# Minibinder substitutions against chorismate lyase

The target was chorismate lyase from Verrucomicrobiota.

Target sequence: MTPHETVTPTVLPWAYPLDEFYAQAGLTLPTIDQIRGDEMSEPYRSLLVHQKDMTPTLEAFHQDKIHIRALSRNQRNGFYFREVVLELDRDETPVEFGAIKIMLDLLPPGARQLILAEREPLGHILADCGVLHSSRPKAYLRIQSDDFINQALKLEGTHTLYGRRNTLFDPENRPLAEIVEILPPAALQT

Starting binder: GRKVVTFSRKSQIFYLDKLEFLLKYNPNATIEEIAEFLDISEDDLYDLLAQIYNSGLVDEDFLRKI

The predicted pose of the binder on its target:
């Protein structure tokens, strides 16, 4: 009866928290493969395979400053979830699509206020507020874009995209944030 | 000799929220699958579950589902 009607996984370890937003929208995740960092070509390897914050990396690559535009948000139990686009200040060109879960209760009130203002990238706020953290990338990703990702990144049609899944920890080894970061093909042109 | 990990209350809440999401969409997840999803070892997962129970964040009925 059901030759190939297998259920596509709704949740994947290397897609969290992006899968929360897909689930809330009633959408199936696109094809996402976990790959090794050495399988990425440049400039994706240099942009994704490191233990630094993404915003300064992308600012150096694009030679411009970056702000965020939040696409959706949710709060529960002291967590703040958002989908964001990182955009260049000069022309609002998207340079990253992200999904992030942030443990607000671990952050000083000033950092919380700036995060909830939804303008500055998280990495800027953490640095400016002196919030110590370490980055622990958990997966590198190859994604076949869908309408959901394409709308965020201003793309048309299916593109092979690259990203990473990262977790930020504080000095007491408590999770501060879980992040999925996906780069557009336009990152190849610079 | 493994080291027992103590999870702060904030970390317990963090991981419980993620565990509840997983179980909503994969209620038959195994210990191995849960540990992978939470990105912790299976031994640390047992420590976590004991701690969230002892903190009163879940009851015995929740633990029986795992």
């Amino acid at each position: 009866m059901t030759p190939h009607e297998t259920v596509t996984p709704t949740v994947l370890p290397w897609a969290y928290p992006l899968d929360e937003f897909y689930a809330q929208a009633g959408l199936t995740l696109p094809t996402i493969d976990q790959i090794r960092g050495d399988e990425m070509s440049e400039p994706y390897r240099s942009l994704l395979v490191h233990q630094k914050d993404m915003t300064p990396t992308l600012e150096a690559f694009h030679q411009d400053k970056i702000h965020i535009r939040a696409l959706s948000r949710n709060q529960r139990n002291g967590f703040y979830f958002r989908e964001v686009v990182l955009e260049l200040d000069r022309d609002e060109t998207p340079v990253e699509f992200g999904a992030i879960k942030i443990m607000l209760d671990l952050l000083p009130p000033g950092a919380r206020q700036l995060i909830l203002a939804e303008r500055e990238p998280l990495g800027h706020i953490l640095a400016d507020c002196g919030v110590l953290h370490s980055s622990r990338p958990k997966a590198y990703l190859r994604i076949q874009s869908d309408d959901f990702i394409n709308q965020a990144l201003k793309l048309e049609g299916t593109h092979t995209l690259y990203g990473r899944r990262n977790t930020l920890f504080d000095p007491e080894n408590r999770p501060l944030a879980e992040i999925v970061e996906i780069l557009p093909p336009a990152a190849l042109q610079t | 000799g493994r080291k027992v990990v103590t999870f702060s209350r904030k970390s317990q809440i963090f991981y419980l929220d993620k565990l509840e999401f997983l179980l909503k969409y994969n209620p038959n997840a195994t210990i191995e699958e849960i540990a992978e999803f939470l990105d912790i070892s299976e031994d640390d997962l047992y420590d976590l579950l004991a701690q969230i129970y002892n903190s009163g964040l879940v009851d015995e009925d929740f633990l029986r589902k795992i």

All structures and effects on binding were computed predictions, not measurements.

## Helix 1 and the target's strands

The first mutant combined F14→Y and F37→W. Binder F14 had rested against target F79, K101, P175 and E178, and F37 against target V11, L12, P13 and Y16. Given this pair, binding was expected to diminish, so the starting design remained the current lead. Y14 reached target M103 and hydrogen-bonded to E178, but W37 lost target L12 and binder K10 lost its salt bridge to target D105. Those losses may have outweighed the gains.

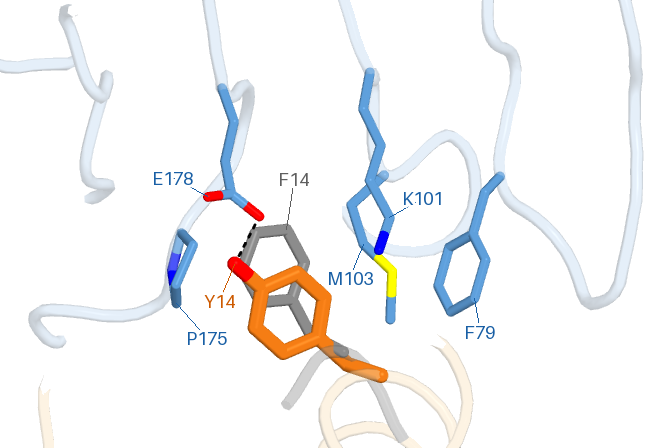
F14→Y beside target F79, K101, M103, P175 and E178, with the old side chain gray, the new one orange and target residues blue. Only one of the repeated predictions is pictured each time, with dashes for its possible hydrogen bonds; a bond that most other predictions lack is treated as absent in the text.

Next came F14→W at the same site, with K24→R at a position lacking steady target contact. Predicted affinity was higher, and this became the current lead. W14 kept the old partners and added target M103, L176 and A177. The larger indole probably covered this surface better, although it was not tested alone.

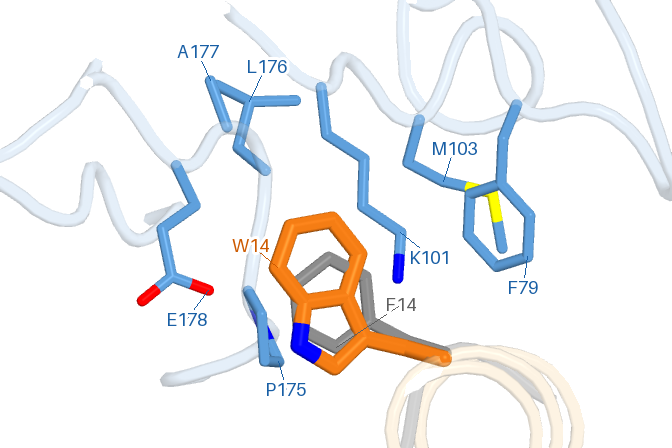
F14→W among target F79, K101, M103 and P175 through E178.

## The binder's loops

S8→D and I13→L changed a serine that had grazed target R174 and an isoleucine lying against target F79. Modelled affinity increased, and both were carried forward. D8 formed a salt bridge with R174 while L13 only brushed F79, suggesting that the charge pair supplied the benefit.

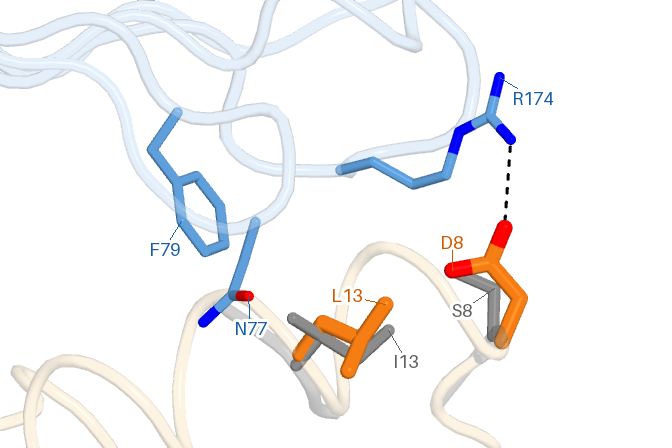
S8→D and I13→L with target N77, F79 and R174.

D39→E came with L57→F. Binder D39 had paired with target R165, near E178, while L57 had no stable partner on the target. The pair was predicted to stabilize the complex and joined the current lead. E39 kept the salt bridge and touched target K138, and binder W14 and D17 gained packing against target I102 and R76, respectively. Glutamate's reach may have helped, but F57, still outside the interface, could have acted indirectly.

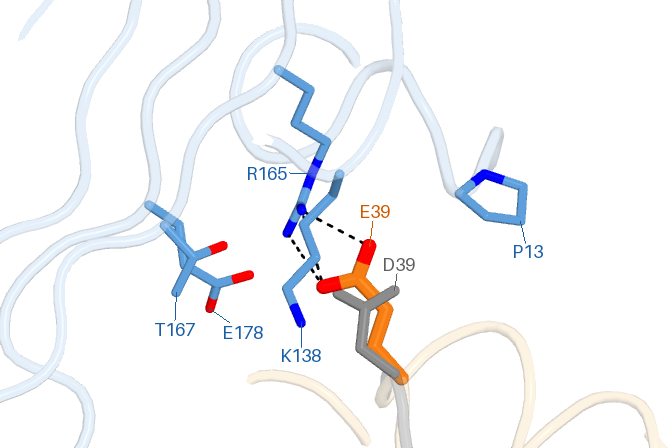
D39→E near target K138, R165 and E178.

## Around target V11 and P13

E36→D and F37→M altered helix 2, where E36 had touched target P13 and F37 had covered target V11, P13 and Y16. Weaker binding was expected, and neither was kept. D36 lost steady contact and M37 held only P13, so the shorter acid and flexible methionine probably left this nonpolar patch poorly covered.

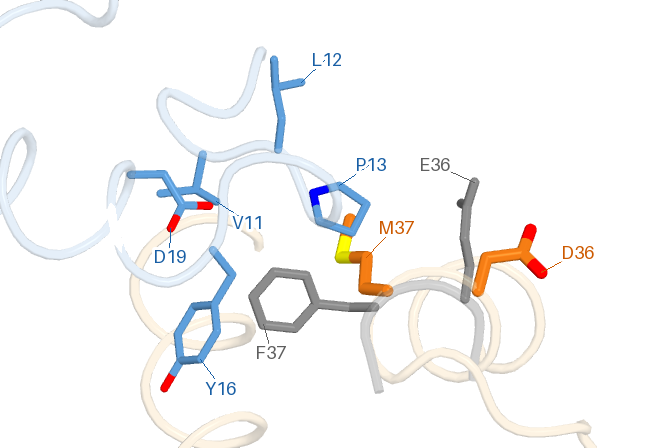
F37→M and E36→D beside target V11, P13 and Y16.

Y25→N and F37→L replaced that same phenylalanine and a tyrosine resting on target T10, V11 and A23. Computed affinity was lower than the current lead's. N25 retained only V11, L37 missed target Y16, and binder F21 and L22 both lost V11. The smaller side chains apparently loosened a shared hydrophobic cluster.

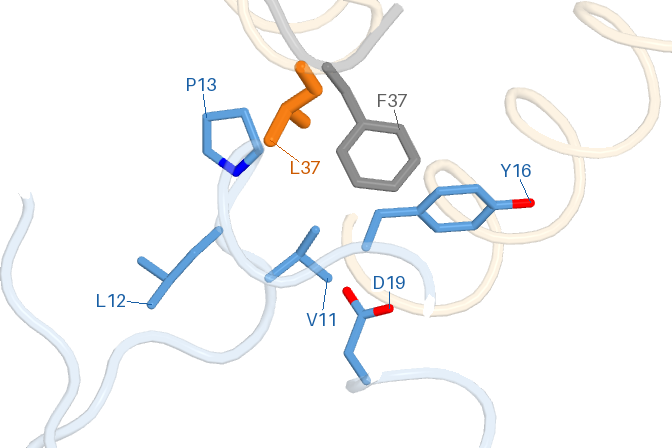
F37→L with target V11, P13 and Y16.

Y25→W changed that tyrosine again, while E39→R replaced the acid paired with target R165. Predicted affinity fell sharply, and the current lead stayed. W25 traded target T10 for P9, and R39 hydrogen-bonded to the backbone of target K138 but lost the salt bridge. Placing a positive charge beside two basic target residues was the likelier problem.

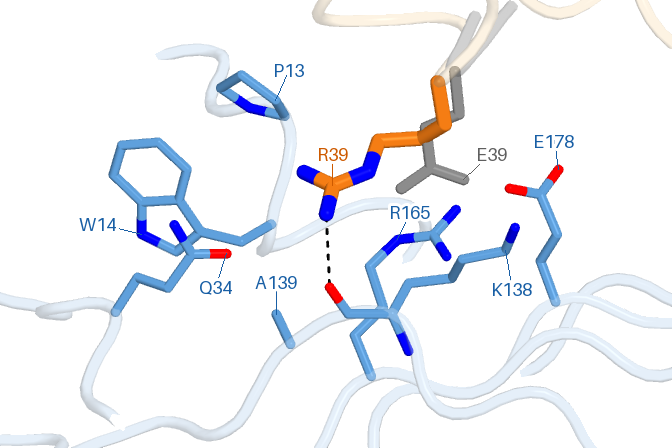
E39→R near target K138, A139, R165 and E178.

## The edges of the interface

K10→Y accompanied L19→I. Binder K10 had touched target M103, D105 and L106, forming a salt bridge with D105, whereas L19 had made no lasting contact. The modelled complex was about as stable as before, and the pair was not adopted. Y10 touched the same residues and I19 stayed off the target, so ring packing may have offset the missing charge pair.

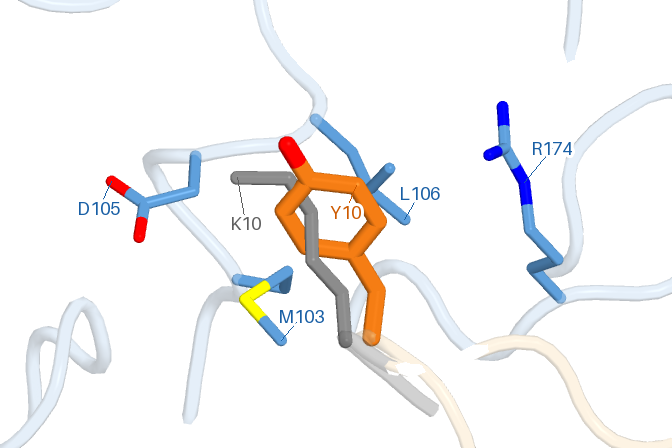
K10→Y beside target M103, D105 and L106.

L13→I and E39→D restored two starting residues. L13 had skimmed target F79, and E39 had met target K138 and R165. Binding was expected to be essentially unaltered, so the current lead stood. I13 settled against F79 and D39 kept both partners, suggesting that charge mattered more than length at position 39.

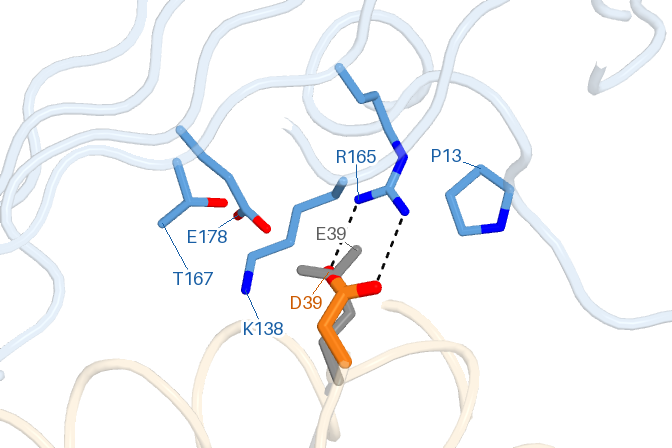
E39→D with target K138, R165 and E178.

L13→A and F37→T shortened the leucine near target F79 and removed the ring covering target V11, P13 and Y16. Predicted affinity was far lower, and both were dropped. No reliable binding pose emerged, so contacts could not explain the result, though losing the ring was a plausible cause.

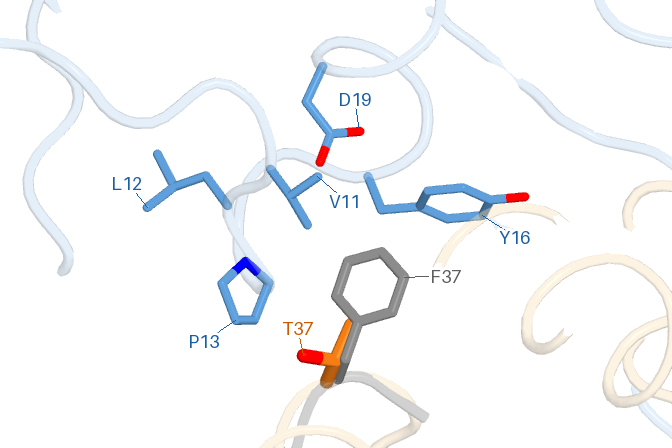
F37→T laid onto the earlier design's pose, beside target V11, P13 and Y16.

D8→G and E39→D changed the acids paired with target R174 and R165, respectively. Computed affinity decreased greatly relative to the current lead, and the binder could not be placed with confidence. Since D39 had been tolerated earlier, suspicion fell on G8, which removed a charge and may have made the loop too flexible.

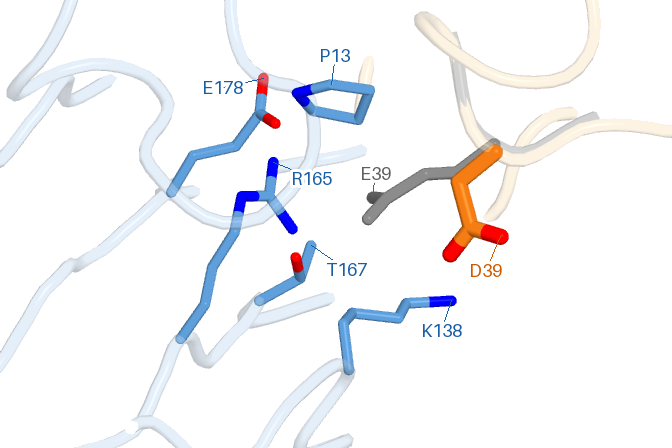
E39→D overlaid on the earlier design's pose, near target K138, R165 and E178.

## Helix 1 around target Y16 and its neighbors

F21→E came with F37→Y. Binder F21 had lain across target V11, Y16, D19 and E20, sharing V11 and Y16 with F37. The pair destabilized the predicted complex and was set aside. Y37 added target L12 and a hydrogen bond to D19, but E21 touched only target E20. Lost packing and repulsion between those acids probably dominated.

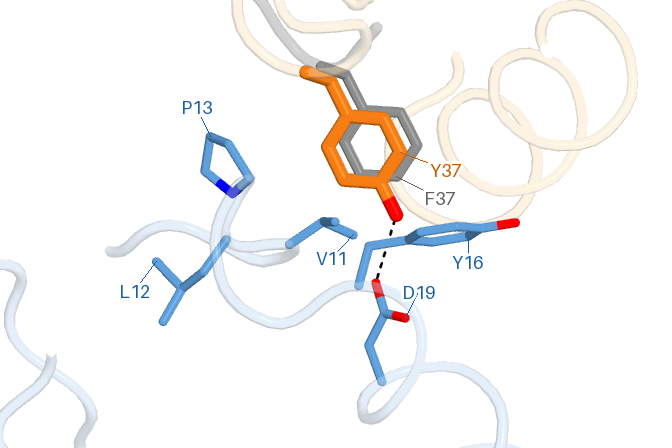
F37→Y among target V11, L12, P13, Y16 and D19.

D17→R and L22→F replaced an aspartate bridging target R76 and K101 and a leucine touching target V11. Much weaker binding was expected than for the current lead. There was no dependable pose to inspect, but arginine could have repelled both basic partners, and phenylalanine might have crowded V11.

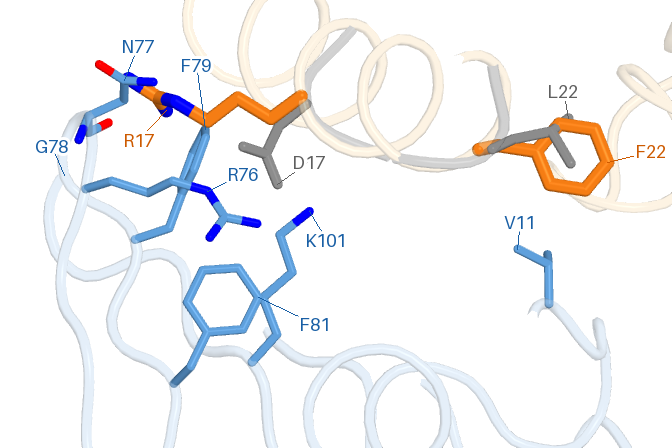
D17→R and L22→F placed on the earlier design's pose, with target V11, R76, F79 and K101.

S11→K was paired with K18→R. Binder S11 had lightly touched target M103, R174 and P175, while K18 had rested on target Y16 and formed a salt bridge with E178. Modelled affinity was much lower, and neither was retained. K11 hydrogen-bonded to the backbone of target N173 and pressed against R174 and P175. R18 kept the salt bridge, but binder W14 lost its hydrogen bond to E178. Either arginine's bulk or the new positive charge near R174 could have been responsible.

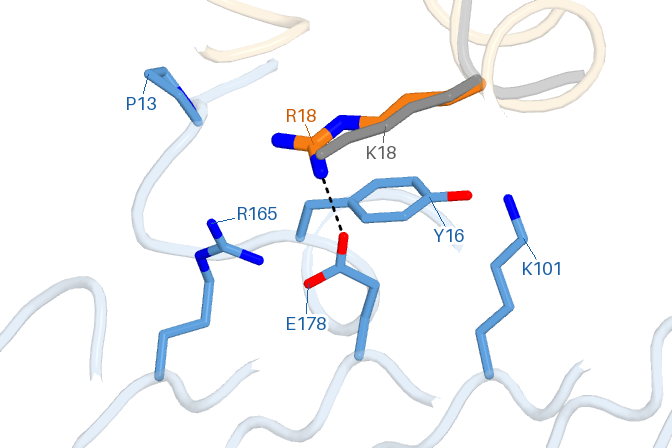
K18→R beside target Y16, R165 and E178.

K18→F and E36→I replaced that same lysine and the glutamate touching target P13. Predicted affinity dropped steeply, leaving the current lead in place. F18 lay against target P13 and Y16, and I36 made no steady contact. Target E178 lost both the salt bridge and its hydrogen bond from binder W14, which nonpolar packing seemingly could not replace.

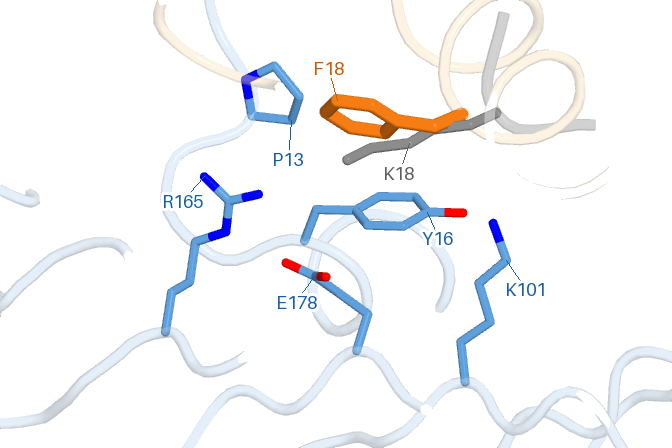
K18→F with target P13, Y16 and E178.

S11→A and F21→H changed the serine skimming target R174 and the ring spanning target V11, Y16, D19 and E20. The computed complex was less stable, so both were discarded. H21 kept those neighbors and hydrogen-bonded to D19 and E20, A11 had no steady contact, and binder D8 lost packing against R174. The new bonds may not have repaid the cost of burying a more polar ring.

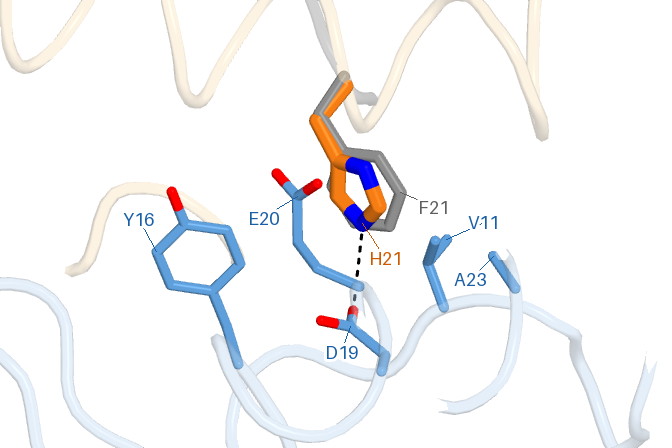
F21→H among target V11, Y16, D19 and E20.

K18→Y and E39→K replaced the binder's salt-bridge partners for target E178 and R165. Binding was expected to be greatly diminished relative to the current lead. The pose was too uncertain to read contacts from, but removing both charge pairs was a reasonable explanation.

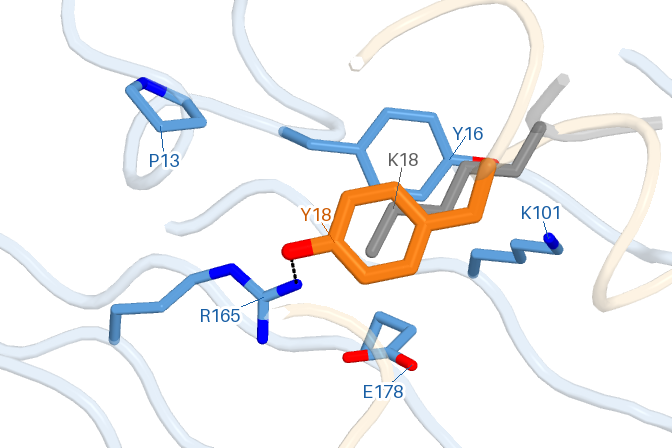
K18→Y superimposed on the earlier design's pose, near target Y16, R165 and E178.

## The whole interface

The best design overall was the fourth mutant, carrying S8→D, I13→L, F14→W, K24→R, D39→E and L57→F. It had a confidently modelled interface and was predicted to bind far better than the start.

Final binder: GRKVVTFDRKSQLWYLDKLEFLLRYNPNATIEEIAEFLEISEDDLYDLLAQIYNSGFVDEDFLRKI

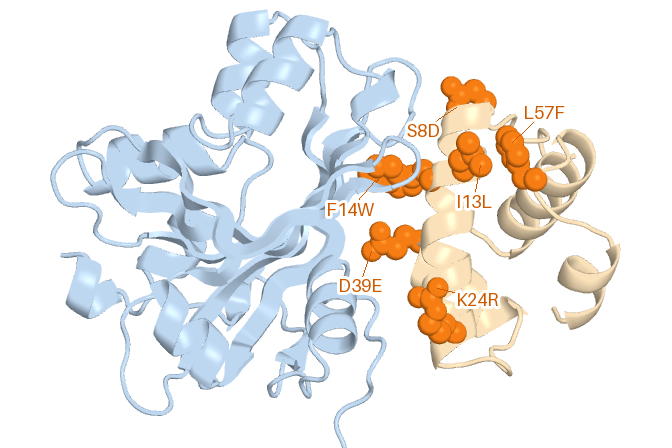
The final complex, with the target pale blue, the binder pale orange and side chains differing from the start shown as orange spheres.

Because substitutions came in pairs, preferences at single positions remained inferences. The predictions favored tryptophan at binder position 14, spanning target F79, K101 to M103 and P175 to E178. They also favored an aromatic cluster of binder F21, Y25 and F37 over the patch around target V11 and Y16.

Around these rings, they favored complementary charges: binder D8 for target R174, D17 for target R76 and K101, K18 for target E178, and either acid at position 39 for target R165. Binder position 10 accepted lysine or tyrosine, and position 13 leucine or isoleucine.

The predictions argued against removing or reversing the charges at binder positions 8, 17, 18 and 39, and against smaller or more polar residues in the aromatic cluster. Bulkier replacements at 18 and 37 appeared only in mutants with weaker predicted binding, and extra hydrogen bonds did not make up for disturbed packing or charge pairing.